The target is the copper chaperone PCu(A)C from Shewanellaceae.

Target sequence: MRMISTIFVALVSVFSSSTFATDVKIDDAWIRAMPPTSRVVPIYLTMENTGSKTVSLTAISSPRGYVEIHQTLMKDGMMRMQQVDKVDISAGGKSKLEPAGFHGMLMNFTDGVPAKGESVPLTLTLSNGDKVSITATVKMSADTEDHSHHH

Starting minibinder sequence: SVKEKVRKAYKALKEALKKVKGKAGEDELKLVESSGMEVSHLENLSPKDMKLSFQKRLAELFAGAEGDPEVQRALQIAMKALQ

Predicted structure:
């Protein structure tokens, strides 16, 4: 005589431990809004290393295209750009991707130039093997939300 | 004065961009005109901060103009005029 076994649906409380305790925090990620004819758009962000060891940003990736890391330098009163392999983030320090320094260059767009107001997924790869997933907002500049002067 | 240098640099940028043929020059000119780089948008700042703000806007535009050498040249003309 076959007994019908009571099927217990075991409540598996699986913590989705998608939260890594990385020592690098990313703030203020944004992409400069550029015309539809642009071949590239720059990526800006702030990285804070709360750890005890220097790490580096070595790559940025996005489903929206290909990203290189570049540096803008002032040489002989002129702006110059060069590709770099990494951006160092000193232990306990901050590093910025910013217009007058390092920045990401998103190019070879898979779906056209990112439009103002869009959120663009980015994955940052660090020298210690960590990956940080963020979104960048497409906007005119960080200064667009700057303080109005006070009278 | 810094205000006069910024006004001249802004004018030089716009004139240089008008000389860039095709849609790239037209689109960049529109972007510049909406970027708050004219003196009237900056004159509440100290002379030092006015110059710095204008330079930061040029650097943003310069990075975004990668692959457009005529646009980058126009931006260099403006940076030079600010000197």
């Amino acid at each position: 005589m076959r007994m019908i076994s009571t099927i217990f649906v075991a409540l598996v409380s699986v913590f989705s431990s998608s939260t890594f305790a990385t020592d690098v925090k990313i703030d203020d990620a944004w992409i400069r809004a550029m015309p539809p004819t642009s071949r590239v758009v720059p990526i800006y962000l702030t990285m804070e290393n709360t750890g005890s060891k220097t790490v580096s940003l070595t790559a940025i990736s996005s489903p929206r295209g290909y990203v290189e890391i570049h540096q803008t330098l002032m040489k002989d009163g002129m702006m110059r750009m060069q590709q770099v392999d990494k951006v160092d983030i000193s232990a306990g320090g901050k590093s910025k991707l910013e217009p007058a320094g390092f920045h990401g260059m998103l190019m070879n767009f898979t779906d056209g130039v990112p439009a103002k107001g869009e959120s663009v997924p980015l994955t940052l790869t660090l020298s210690n093997g960590d990956k940080v997933s963020i979104t960048a907002t497409v906007k005119m500049s960080a200064d667009t939300e700057d303080h109005s002067h006070h009278h | 004065s810094v205000k006069e240098k910024v006004r001249k640099a802004y004018k030089a940028l716009k004139e240089a961009l008008k000389k860039v043929k095709g849609k790239a020059g037209e689109d960049e000119l529109k972007l510049v005109e909406s970027s708050g780089m004219e003196v009237s948008h900056l004159e509440n700042l100290s002379p030092k901060d006015m110059k710095l703000s204008f330079q930061k806007r040029l650097a943003e535009l310069f990075a975004g103009a990668e692959g457009d050498p005529e646009v980058q040249r126009a931006l260099q003309i403006a940076m030079k005029a600010l000197q």

Nothing here rests on measurement; every structure and every effect on binding is predicted.

## Variant 1: position 39

We begin with proline in place of Val39, a binder loop residue with no consistent target contact. With proline present, predicted binding is about the same as for the parent sequence, the best design so far. Proline makes no lasting contact either, so the interface probably does not feel the change. Val39 stays.

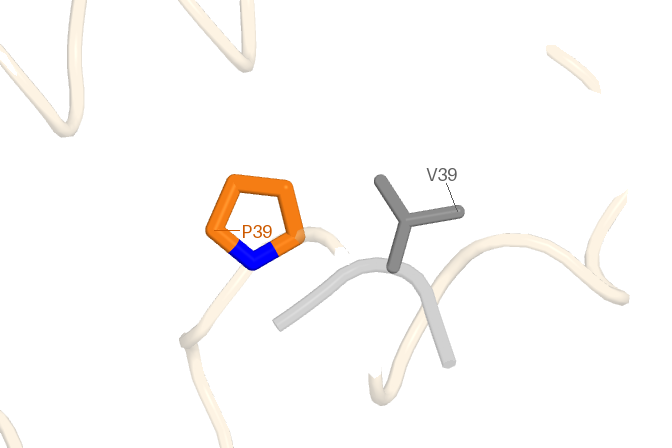
Proline (orange) in place of Val39 (gray), with no target residue (blue in other close-ups) near enough to draw. In every panel, a dashed line is a polar contact in that particular model; a bond that most other predictions lack is treated as absent in the text.

## Variant 2: position 56

Next comes alanine in place of Lys56, which lies in the binder's third helix and has no regular partner on the target. Carrying alanine, the binder is predicted to interact more weakly than the parent sequence. It cannot be placed reliably on the target, and the contacts do not explain why. Lys56 stays.

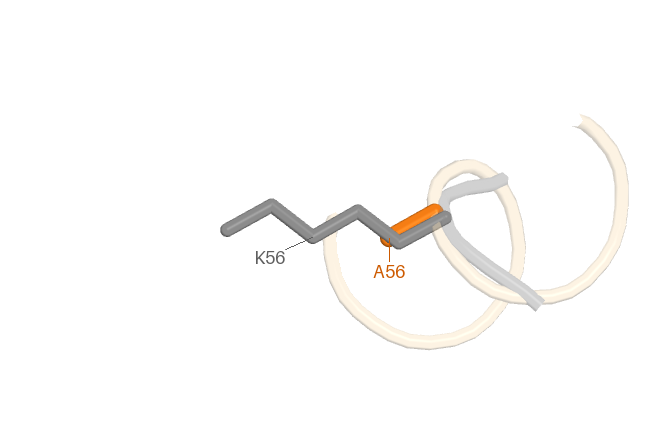
Alanine in place of Lys56, with no target residue close enough to show.

## Variant 3: positions 67 and 68

A binder loop receives leucine in place of Gly67 and threonine in place of Asp68. Gly67 grazes target Arg39, while Asp68 has no settled contact. Against the parent sequence, the computed outcome is negative for binding. No dependable binding arrangement emerges. The loop may need glycine's backbone freedom, but either substitution could be responsible, and neither is kept.

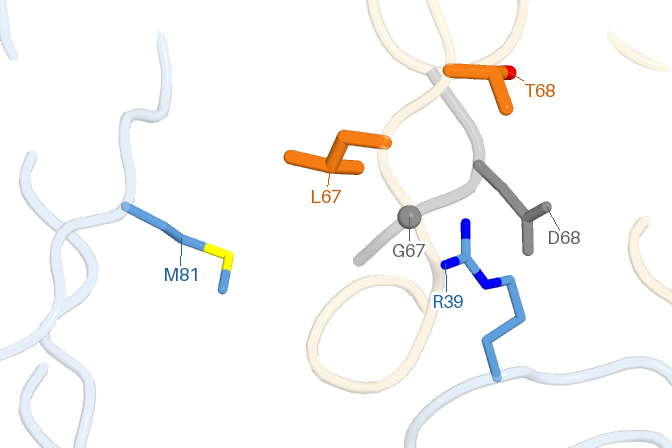
Leucine in place of Gly67 and threonine in place of Asp68, overlaid on the parent's pose beside target Arg39 and Met81.

## Variant 4: positions 44 and 60

The binder has glycine in place of Asn44, a loop residue without a stable contact, and valine in place of Glu60, which rests on target Pro99 from the third helix. With both present, predicted binding is much stronger than for the parent sequence.

Gly44 finds no partner, but Val60 lies against target Arg32, Tyr44 and Pro99. Binder Lys56 now meets target Pro99, and binder Ala59 meets target Ala100. A compact nonpolar side chain plausibly suits the tyrosine and proline rings better than a carboxylate, which is costly to remove from water. The substitutions are not tested separately, however, so the gain belongs to the pair. Both enter the parent sequence.

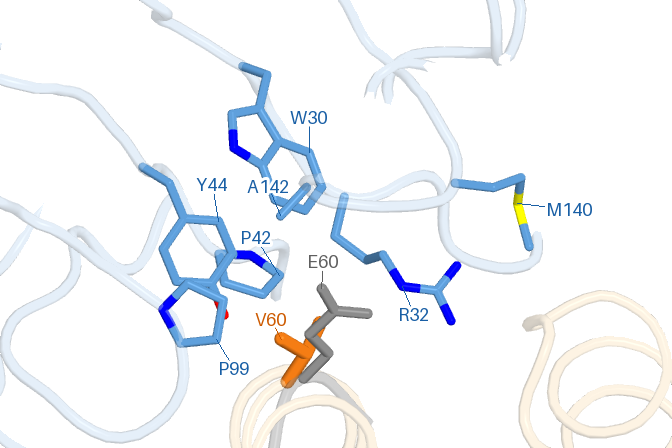
Valine in place of Glu60, among target residues including Arg32, Pro42, Tyr44 and Pro99.

## Variant 5: position 41

Consider aspartate in place of Hi​s41, a binder loop residue that does not regularly engage the target. Carrying aspartate, the binder forms a modelled interaction that roughly matches that of the parent sequence. The new negative charge has no steady partner, which probably explains the indifference. His41 remains.

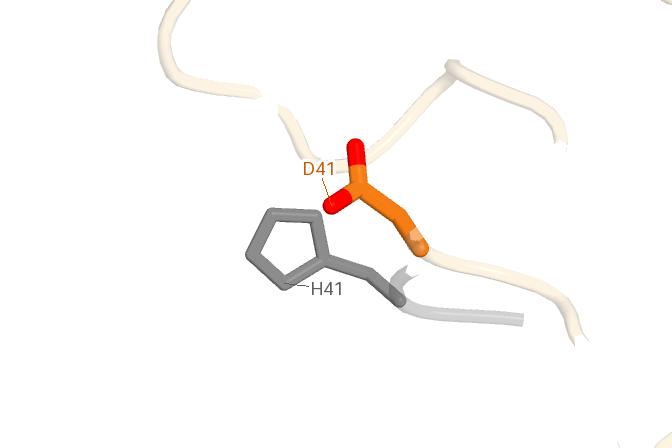
Aspartate in place of His41, with no target residue within drawing range.

## Variant 6: position 59

This variant has leucine in place of Ala59, which sits against target Ala100 from the third helix. Compared with the parent sequence, the computed result is strongly negative for binding.

Leucine reaches target Thr72 and Met79 as well as Ala100, but binder Lys56 loses target Pro99, and binder Ala63 loses target Pro42. The added bulk likely props the helix away from its seat: one residue can gain contacts at its neighbors' expense. Ala59 is retained.

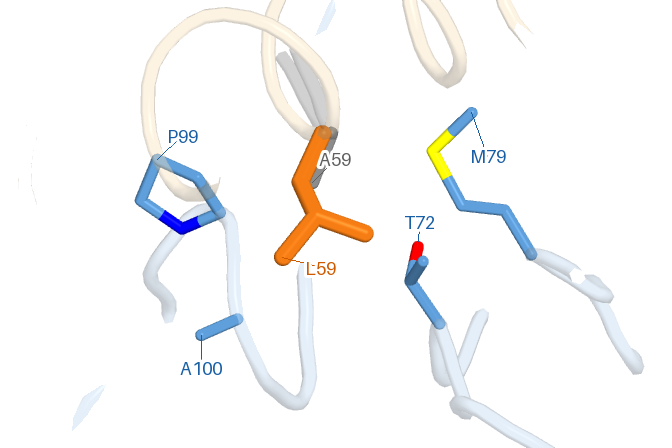
Leucine in place of Ala59, near target Thr72, Met79, Pro99 and Ala100.

## Variant 7: position 42

Here we have phenylalanine in place of Leu42, a binder loop residue with no persistent target contact. With phenylalanine present, expected binding is about the same as for the parent sequence. The ring makes no regular contact either, so its larger surface apparently goes unused. Leu42 stays.

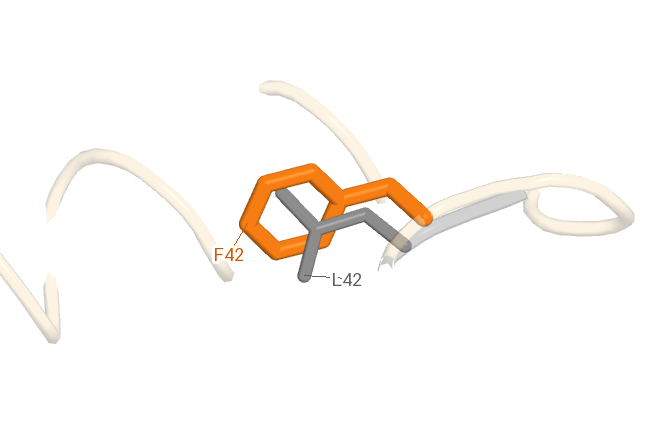
Phenylalanine in place of Leu42, with no target residue near enough to appear.

## Variant 8: position 56

Now take methionine in place of Lys56, which in the current parent sequence leans on target Pro99. Carrying methionine, the binder has a far weaker predicted interaction than the parent sequence. Its position on the target becomes uncertain. Methionine is long and flexible like lysine but, like the earlier alanine, uncharged, so the charge may matter in a way the contacts do not reveal. Lys56 is kept.

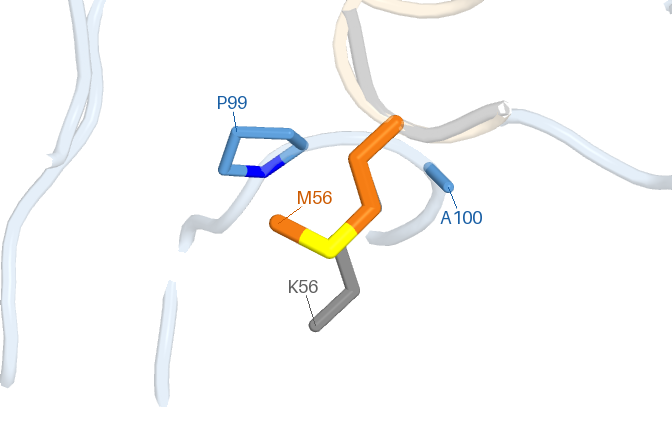
Methionine in place of Lys56, overlaid on the parent's pose near target Pro99 and Ala100.

## Variant 9: positions 61 and 64

The third helix receives tryptophan in place of Leu61 and asparagine in place of Gly64. Leu61 brushes target Arg32, and Gly64 lightly meets target Met34, Val40 and Pro42. Relative to the parent sequence, the computed effect on binding is sharply negative. No trustworthy complex results. Both replacements are larger, so crowding at either site is a reasonable guess. Neither carries forward.

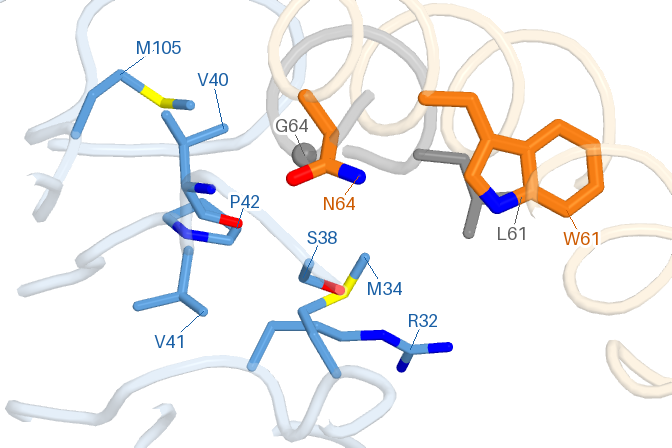
Tryptophan in place of Leu61 and asparagine in place of Gly64, with target residues including Arg32, Met34, Val40 and Pro42.

## Variant 10: position 68

The substitution is leucine in place of Asp68, a binder loop residue without a consistent target contact. With leucine present, predicted binding is stronger than for the parent sequence.

Leu68 just reaches target Thr37 and Arg39, and binder Lys23 gains a contact with target Thr37. Exchanging a charge for a nonpolar group may help the binder settle against this target loop, although such light contacts make that explanation tentative. Leu68 joins the parent sequence.

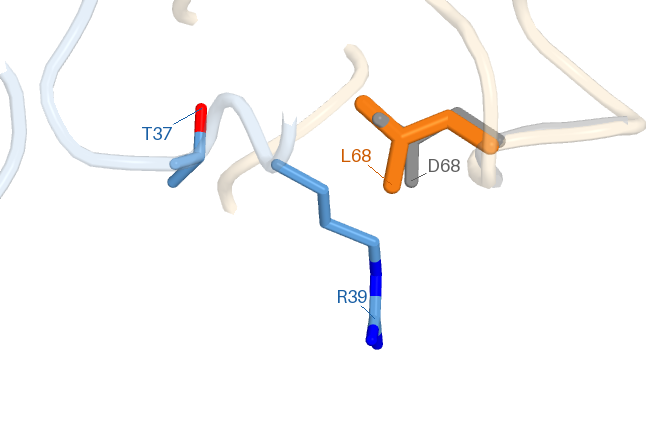
Leucine in place of Asp68, beside target Thr37 and Arg39.

## Variant 11: positions 64 and 80

This variant combines isoleucine in place of Gly64 with leucine in place of Lys80. Gly64 skims target Met34, Ser38, Val40 and Pro42, while Lys80, in the fourth helix, lies against target Met78. Carrying both, the binder is expected to interact far more weakly than the parent sequence.

It has no well-defined placement. Both variants that enlarge Gly64 fare badly, suggesting there is little room for a side chain there, though each includes a second substitution. The pair is dropped.

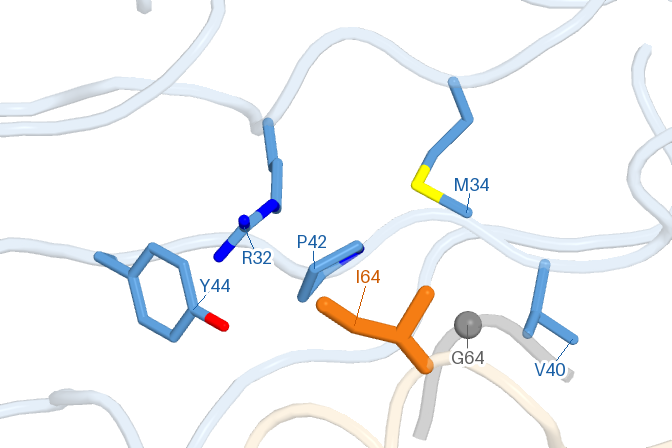
Isoleucine in place of Gly64, near target Arg32, Met34, Val40, Pro42 and Tyr44.

## Variant 12: position 72

Next is leucine in place of Gln72, a fourth-helix residue in marginal contact with target Met81. Against the parent sequence, the computed outcome is strongly negative for binding. The bound arrangement is unresolved. Leucine beside methionine sounds chemically sensible, and the faint original contact does not explain so large a loss. Gln72 remains.

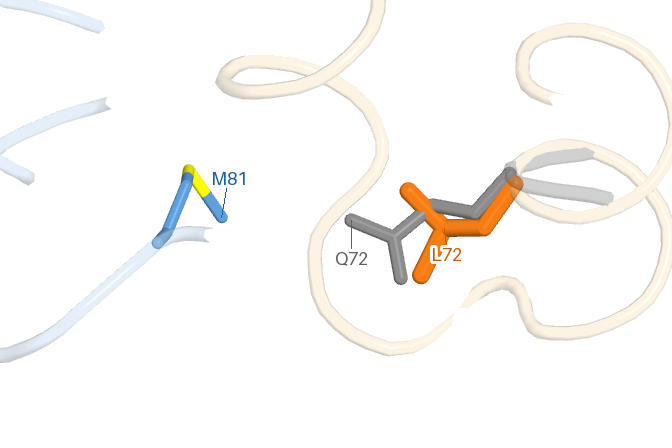
Leucine in place of Gln72, overlaid on the parent's pose beside target Met81.

## Variant 13: position 28

The second helix receives phenylalanine in place of Glu28, which has no lasting target contact. With phenylalanine present, modelled binding is stronger than for the parent sequence.

The ring rests on target Met34 and Pro35. These loop residues offer a nonpolar surface that probably suits an aromatic ring better than a charged glutamate. Compare position 42, where the same side chain finds nothing to cover. Phe28 enters the parent sequence.

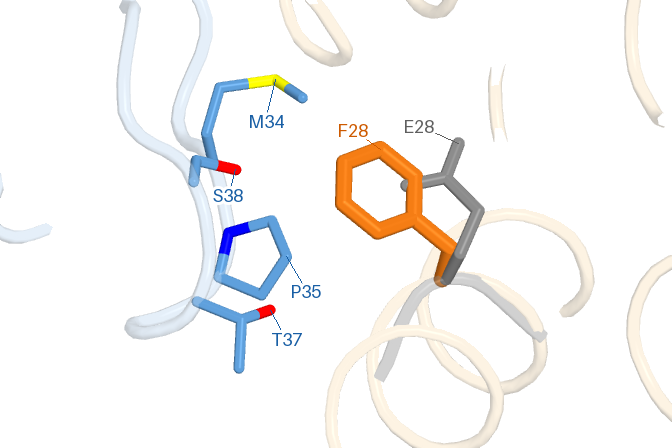
Phenylalanine in place of Glu28, with target Met34, Pro35, Thr37 and Ser38.

## Variant 14: positions 56 and 79

The binder now has isoleucine in place of Lys56 and glutamine in place of Met79. Lys56 contacts target Pro99, and binder Met79, in the fourth helix, meets the target's Met74 and Met79. Carrying this pair, the binder forms a predicted interaction far weaker than that of the parent sequence.

Both new residues keep the same partners, so contacts alone do not explain the drop. Polar glutamine may suit the methionines poorly, and position 56 again loses its charge, but these effects cannot be separated. Neither substitution is kept.

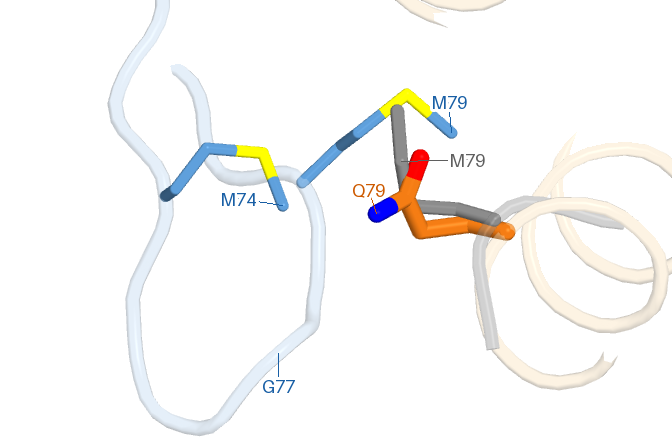
Glutamine in place of binder Met79, near target Met74, Gly77 and Met79.

## Variant 15: position 62

Consider arginine in place of Phe62, which lies across target Met79 and Met81 from the third helix. Compared with the parent sequence, the computed result is heavily negative for binding.

Arginine touches the same methionines. Binder Ala59 gains target Met79, and the backbone of binder Gly64 hydrogen-bonds to target Ser38. However, binder Phe28 and Leu31 lose target Met34, and binder Leu58 loses target Met79. A charge on this nonpolar patch is probably costly and appears to disturb packing elsewhere. Phe62 stays.

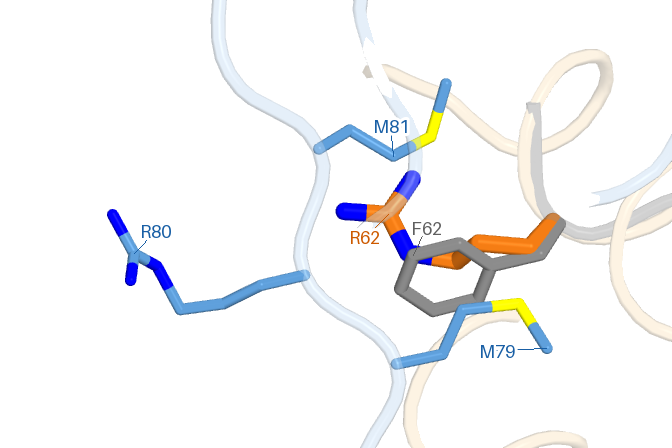
Arginine in place of Phe62, beside target Met79, Arg80 and Met81.

## Variant 16: positions 31 and 60

Here we have methionine in place of Leu31 and isoleucine in place of Val60. Leu31, in the second helix, contacts target Met34 and Pro35, while Val60 contacts target Arg32, Tyr44 and Pro99. With both substitutions present, predicted binding is about the same as for the parent sequence.

Both positions keep their partners, and Met31 adds target Met140. Target Met34 gains binder Leu61 but loses binder Phe28, and the backbone of binder Gly64 hydrogen-bonds to target Ser38. These conservative changes seem to rearrange the packing without improving it, and neither is adopted.

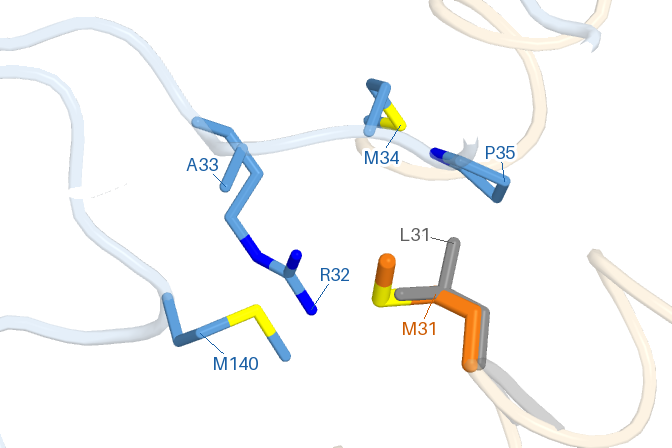
Methionine in place of Leu31, with target residues including Met34, Pro35 and Met140.

## Variant 17: position 60

This variant has tryptophan in place of Val60, which nestles against target Arg32, Tyr44 and Pro99. Carrying tryptophan, the binder is predicted to interact much more weakly than the parent sequence. The new residue keeps target Arg32 and Pro99 but loses Tyr44, suggesting that the ring is too large for a site that accommodates valine or isoleucine. Val60 is retained.

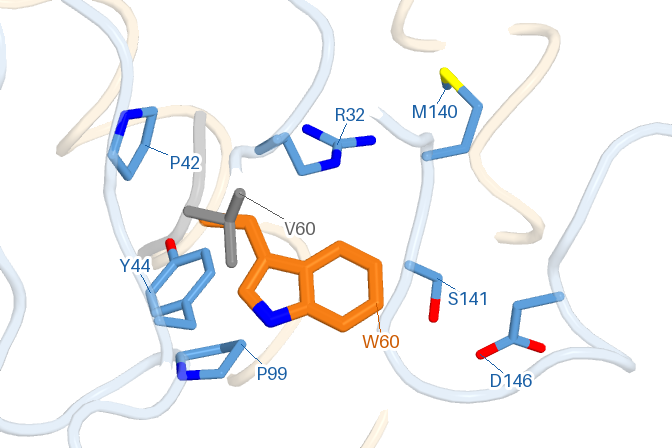
Tryptophan in place of Val60, among target residues including Arg32, Pro42, Tyr44 and Pro99.

## What this target wants from a binder

The best design overall is variant 13, which carries Phe28, Gly44, Val60 and Leu68 and is predicted to bind far more strongly than the starting sequence, through a confidently modelled interface.

Final sequence: SVKEKVRKAYKALKEALKKVKGKAGEDFLKLVESSGMEVSHLEGLSPKDMKLSFQKRLAVLFAGAEGLPEVQRALQIAMKALQ

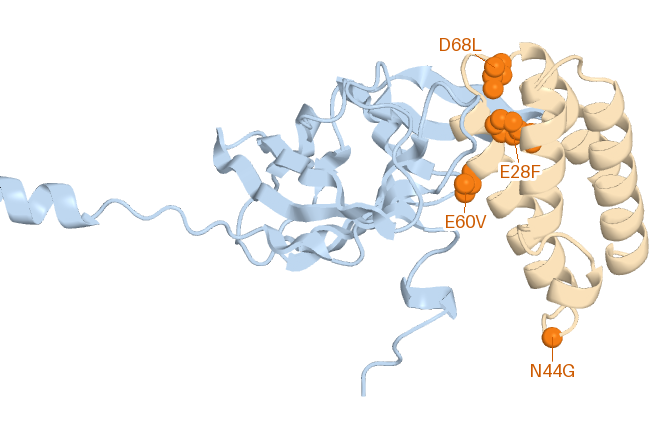
The whole final complex, with the target pale blue, the binder pale orange and side chains that differ from the start as orange spheres.

The predictions favor nonpolar side chains sized to their sites. On the binder's second helix, aromatic Phe28 and aliphatic Leu31 cover target Met34 and Pro35. On the third, they favor a compact branched residue at position 60 against target Arg32, Tyr44 and Pro99, a small alanine at 59 against target Ala100, and probably glycine at 64.

The target's methionine-rich strands are met by binder Leu58, Phe62 and Met79, where nonpolar chemistry appears preferred, most clearly at 62. Leucine is favored over aspartate at binder position 68, and lysine at 56 and glutamine at 72 are worth preserving, although the reasons are unclear. Binder Asp27, Ser35 and Gln76 supply hydrogen bonds to target Thr37, Arg32 and the Met79 backbone, respectively, but no variant tests them.

The predictions disfavor bulk at binder positions 59 and 60, and probably 64, as well as a positive charge at 62. Substitutions at loop positions 39, 41 and 42, which do not engage the target, bring no computed benefit.